Researcher: A tryptophan stands out among the leucines at this site on the target, an addiction module antidote protein from Sphingomonadales. The binder is a nanobody, and both chains are numbered sequentially.

The target is: MSEILEKLLLPLPDIRSLPSVEAKLIIAFRLAVVASQNSYDCLDHLSERLGGRRAATRILILAETIGAAWQEPFQIGRPCSSLTTPDEIWLVAAIRLAAGDNRPGFDSLSHEMLGDCERERIYHDLGNFVAAYSRPRG

The starting design is: QVQLQESGGGLVQAGGSLRLSCVASGRISSSTIMVWFRQAPGKERKFVAAILGEETYYAESVKGRFTISRDNAKNTVHLQMNSLKPEDTAVYYCHSRDLRTWEDYWGKGTQVTVSS

Structure prediction before any mutation:
């Protein structure tokens, strides 16, 4: 948690200064959002980036759930941009909290952004993504 | 726009207690991190404690002695400081960061002096 807090207090980072896992997750999420908005079939590309089709499918589901839940558009950078957004930093923090099974931390991170049902759905989808990404075979 | 004002500082003997308050003039959402920093003369500003929603965080030097809390109805954050030591002497600053906009706001600070 203290590492997450430090990240939330620093200036928005350049994606190139992030740990490679975090940068990869941000880029993959950007691709998922753009593909959904433009009807591109990105499953093969996401599978290569995330190490399997299960993780790729789960990040596509997560992107849809987040898009439906956010009252204003979830802010992403262009796929190749080095600039991060506040929402992208939120996403990386949320993934870490779900990976640690830290629901109270996730609720605190998202309290006024999301209602109870939306938080439940997103936390569930984050857990499914983390499971698929961490254990591609299961 | 948010304006922050600290109060509750003063002179206290070692072992004593003080309660700092930080009042915000604008609405503070739960997506806002509220933080206390302190700065001793000639030194860098250092993290003391933070609250995000109901989660709290503390610097090692103050754990067990300081408690941060939030009163959303009054747009106020408190820092209860117990078992004060001379090394706690500093100007204490209230800080907020909005996680949706990355906007930062700072108070002007309140002096805490702990005499031995």

What kind of evidence do we have?

Modeller: Every structure and every effect on binding here is computed, and none is measured. Each variant is compared with the working design, the best one up to that point.

Researcher: What happens with R97M and L99F in CDR3?

Modeller: They are expected to hurt badly. R97 hydrogen-bonds to the backbone of target L8, L9 and L10, while L99 rests against target L8. The variant has no reliable binding pose. Methionine cannot supply those bonds, a plausible cause, though the bulkier phenylalanine may contribute.

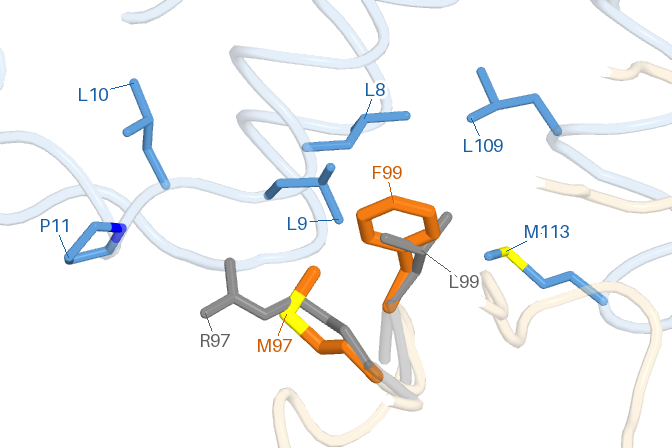
R97M and L99F are overlaid on the earlier pose near target L8, L9 and L10, with old side chains gray, new ones orange and target residues blue. Only one of the repeated predictions is pictured each time, with dashes for its possible hydrogen bonds; some don't hold up in repeat predictions, and the text doesn't count them.

Researcher: And T101I, in the same loop?

Modeller: This too is expected to hurt greatly. T101 only grazes target P86, yet isoleucine leaves the complex without a dependable pose. The contacts don't explain why.

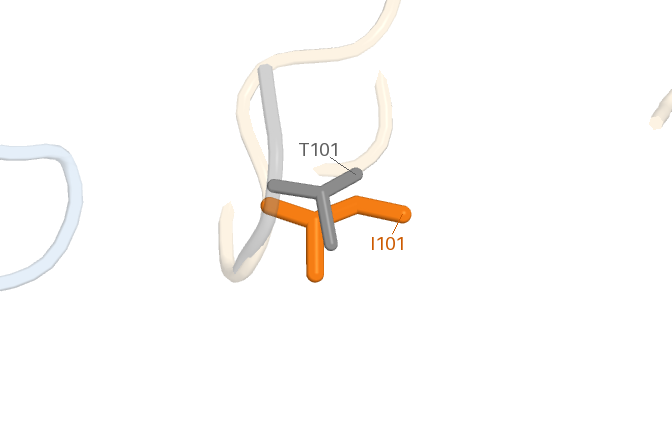
T101I is shown with no target residue close enough to draw.

Researcher: What about V35L, in CDR1?

Modeller: Expect it to hurt severely. V35 sits against target L9, and with leucine the nanobody cannot be placed with confidence. Both side chains are hydrophobic, so the trouble may be leucine's extra length or different branching.

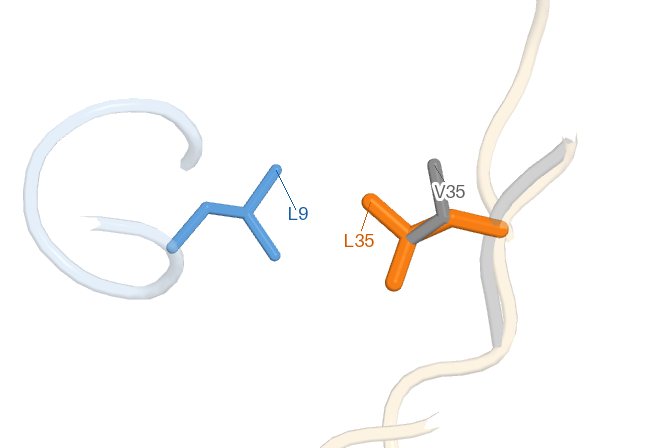
V35L is overlaid on the earlier pose beside target L9.

Researcher: How does L52S in CDR2 fare with L99Y?

Modeller: The pair is expected to hurt heavily. L52 lies against target S108 and L109, and its backbone hydrogen-bonds to S108. Serine gives up most of that nonpolar surface, while tyrosine brings a large ring toward target L8. Either could account for the lack of a credible pose.

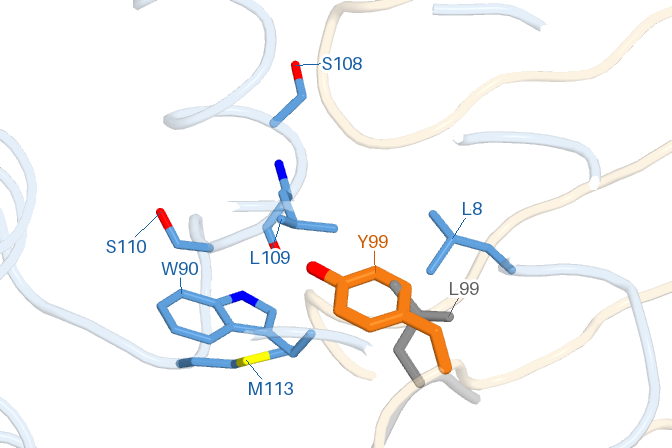
L99Y is overlaid on the earlier pose near target L8, L109 and M113.

Researcher: And S30D in CDR1, with L52I?

Modeller: They are expected to hurt a great deal. S30 hydrogen-bonds to the backbone of target E112, and aspartate would set a negative charge beside that glutamate. Isoleucine keeps position 52 hydrophobic but changes its shape. No trustworthy pose emerges, and the two effects cannot be separated.

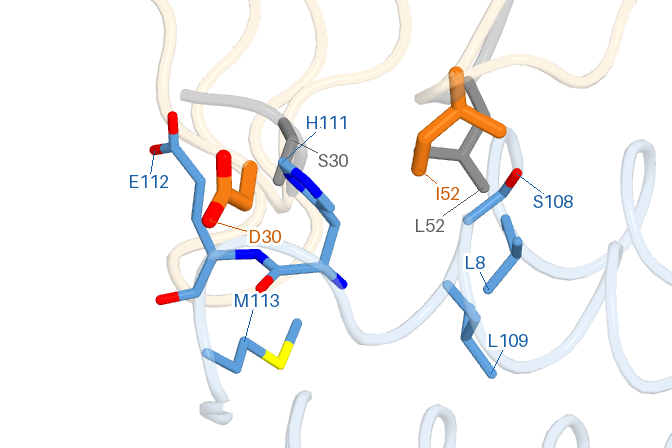
L52I and S30D are overlaid on the earlier pose near target S108, L109 and E112.

Researcher: What do E54R, E55M and Y57G do to CDR2?

Modeller: Together they are expected to help, and this becomes the working design. E54 only brushes target S108, whereas R54 makes a backbone hydrogen bond to it. E55 lies against target P104, G105 and S108; M55 reaches S2, I4 and L5 as well as G105 and S108, with its own backbone bond to S108. G57 gives up most of the tyrosine's contact with target M1 and L5.

Elsewhere, binder L52 loses its hydrogen bond but meets target L5, framework F47 leaves L5, and binder W102 leaves target P11. Methionine probably suits this largely nonpolar patch better than glutamate, but no mutation is isolated.

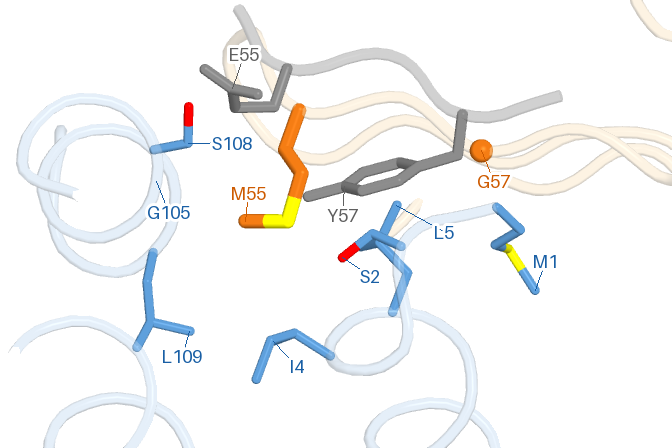
E55M and Y57G are shown near target M1, I4, L5 and S108.

Researcher: From there, what about S31T in CDR1 and L52H?

Modeller: That combination is expected to hurt sharply. S31 touches target M113, and L52 now fits against target L5 and L109. The variant finds no convincing pose. A polar ring may sit poorly among leucines, or threonine's added methyl may crowd the methionine.

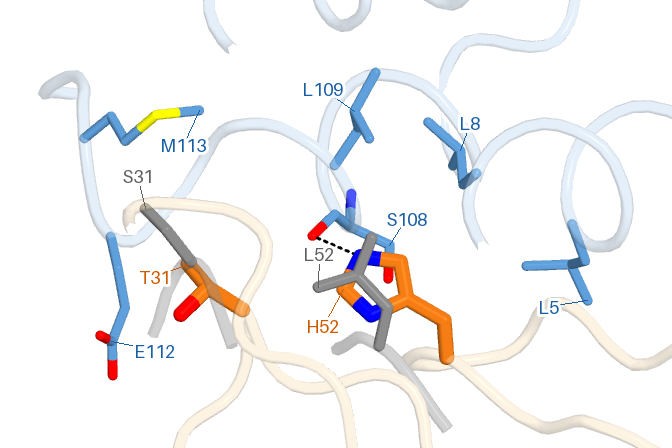
L52H and S31T are shown near target L5, L109 and M113.

Researcher: And S29H in CDR1, with R100M in CDR3?

Modeller: These are expected to hurt. S29 skims target E112, and H29 has no lasting contact. M100 keeps the arginine's contact with target M113 but cannot form its salt bridge to target D87. That lost charge pairing is the likelier cause, though histidine may play a part.

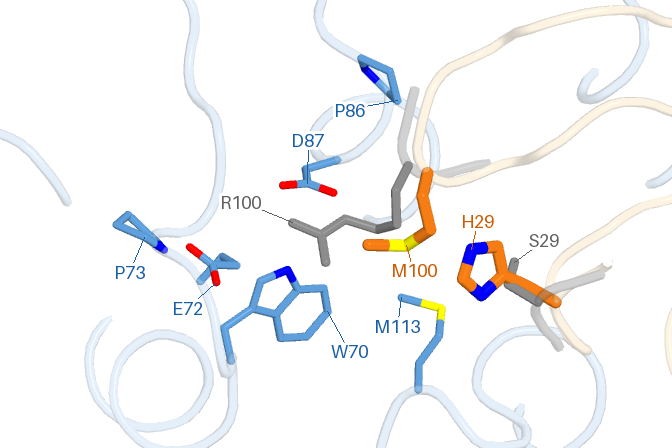
R100M and S29H are shown with target W70, D87 and M113.

Researcher: Suppose CDR3 takes R97Y, L99H and R100Y.

Modeller: The set is expected to hurt very much. Rings replace the arginine that bonds to the target backbone at L8 through L10, the leucine against target L8, and the arginine paired with target D87. No reliable pose remains, perhaps because both sets of polar anchors go at once.

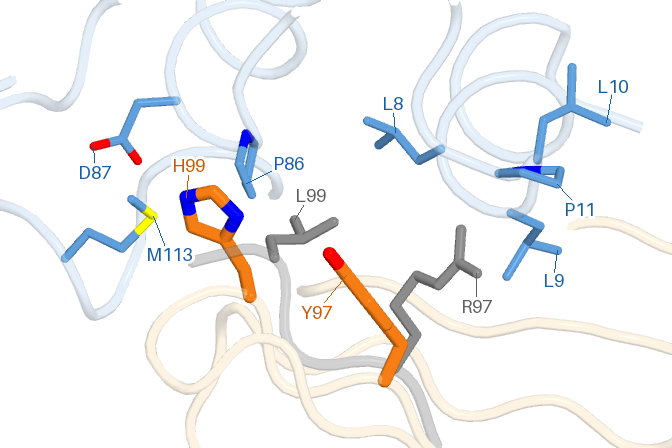
R97Y and L99H are overlaid on the earlier pose near target L8, L9 and L10.

Researcher: What about L52S with R100F?

Modeller: Expect these to hurt badly as well. Serine is too short to cover target L5 and L109 as leucine does, and phenylalanine has no charge to offer target D87. Either loss might explain why the pose becomes uncertain.

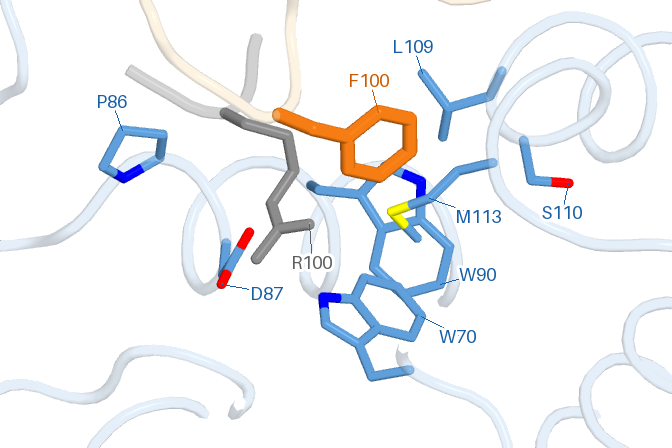
R100F is shown near target W70, D87 and M113.

Researcher: And Y58E alone, in CDR2?

Modeller: It is expected to hurt. Y58 has only a glancing contact with target M1, and E58 an equally faint one with target S2. So small a change in contacts offers no clear explanation.

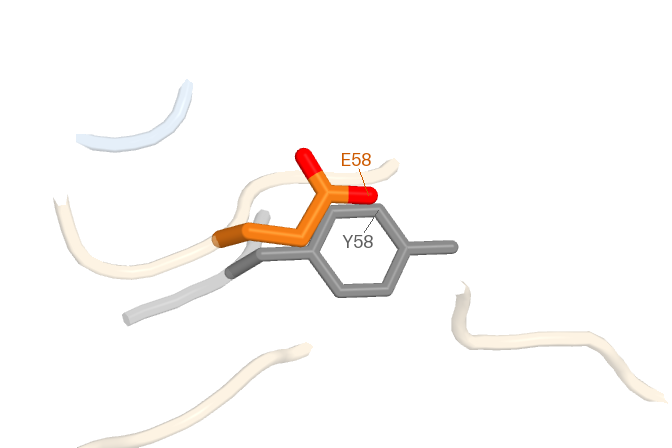
Y58E is shown with no target residue near enough to draw.

Researcher: How about S30Y with W102V in CDR3?

Modeller: The two are expected to hurt severely. S30 hydrogen-bonds to target E112, where tyrosine may be too large. W102 spreads across target L8, L12, P86 and I89 and bonds to the backbone of L10. Valine has neither that breadth nor the ring NH. The variant lacks a dependable pose, and either mutation could be responsible.

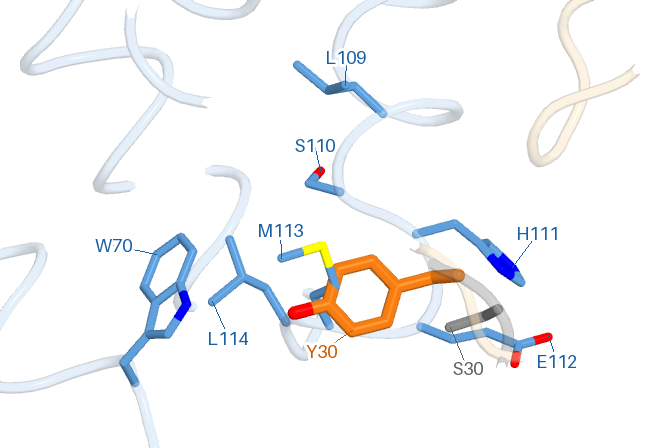
S30Y is overlaid on the earlier pose near target E112 and M113.

Researcher: What does S31A do?

Modeller: This mutation is expected to help, and it joins the working design. Alanine touches target M113 just as serine does. Binder W102 regains target P11, while binder S30 loses a backbone hydrogen bond to target E112. A small side chain without a hydroxyl plausibly makes a better neighbor for methionine.

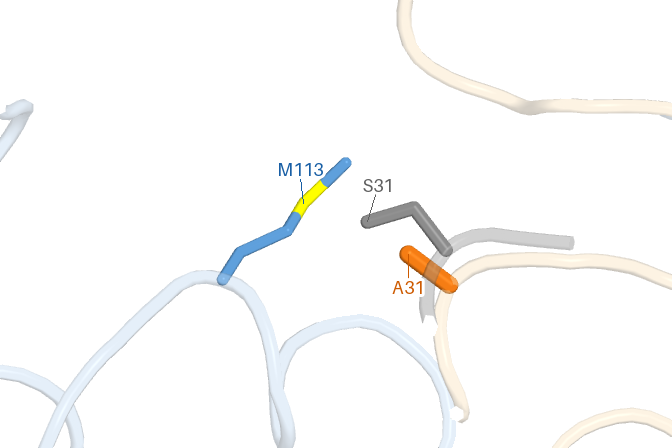
S31A is shown beside target M113.

Researcher: And T32N with I33V, also in CDR1?

Modeller: They are expected to help, so both carry forward. Neither T32 nor N32 holds a steady contact with the target. V33 meets target L8 and L9 as isoleucine does, and binder M55 registers a contact with target G105. Valine may fit more comfortably, but these contacts don't settle the cause.

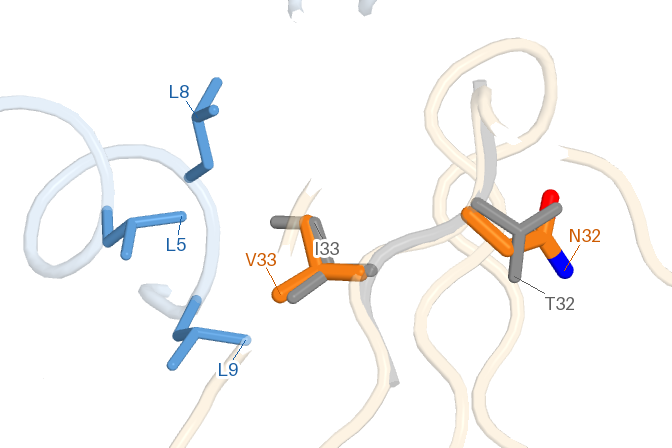
I33V and T32N are shown near target L5, L8 and L9.

Researcher: What about T56L in CDR2 with D98E in CDR3?

Modeller: The pair is expected to help and enters the working design. Position 56 only grazes target S2 and L5 with either side chain, and position 98 makes no lasting target contact. Binder R100, however, now leans on target W70 and hydrogen-bonds to the backbone of target P73. The benefit may be indirect, through a repositioned arginine, and cannot be assigned to either mutation.

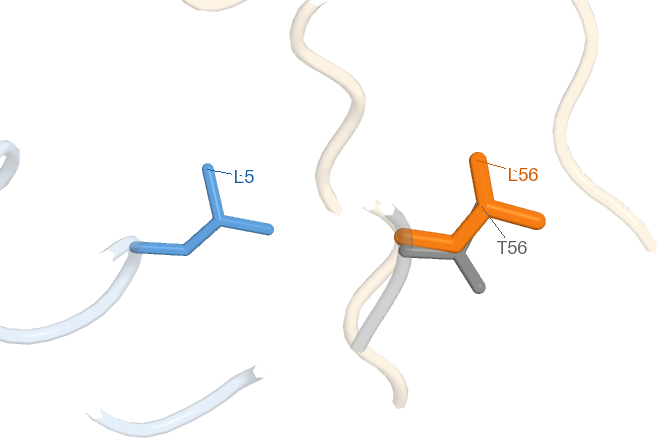
T56L is shown beside target L5.

Researcher: Which design comes out best overall?

Modeller: That last one, carrying S31A, T32N, I33V, E54R, E55M, T56L, Y57G and D98E. It is predicted to bind far better than the starting design, with a confidently modelled interface.

Its sequence is: QVQLQESGGGLVQAGGSLRLSCVASGRISSANVMVWFRQAPGKERKFVAAILGRMLGYAESVKGRFTISRDNAKNTVHLQMNSLKPEDTAVYYCHSRELRTWEDYWGKGTQVTVSS

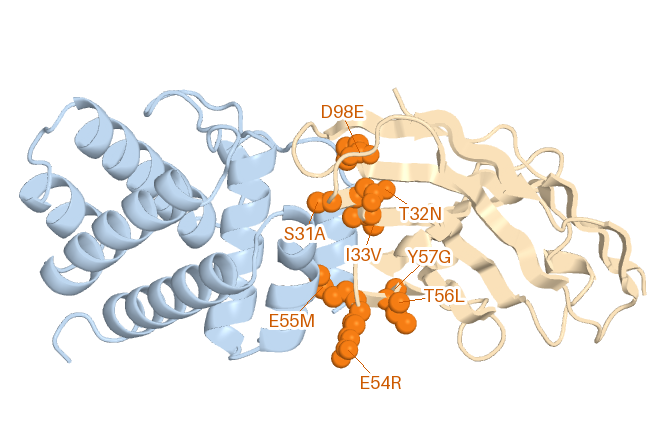
The whole final complex has the target in pale blue, the binder in pale orange and the side chains that differ from the start as orange spheres.

Researcher: So what does this target want from a binder?

Modeller: The predictions favor well-fitted nonpolar side chains over the target's L5, L8, L9, L109 and M113: alanine at binder position 31, valines at 33 and 35, leucines at 52 and 99, and methionine at 55. Binder W102 adds a broad ring reaching target P86 and I89.

Polar anchors surround that patch. Binder R97 and W102 bond to the target backbone around L10, S30 bonds to target E112, R54 makes a backbone bond with target S108, and R100 pairs with target D87 while leaning on W70.

The predictions argue against leucine at binder position 35, isoleucine at 101 and glutamate at 58, each examined alone. Less certainly, since these mutations come in combinations, they favor keeping S30, L52, R97, R100 and W102, and avoiding aromatic rings at 99.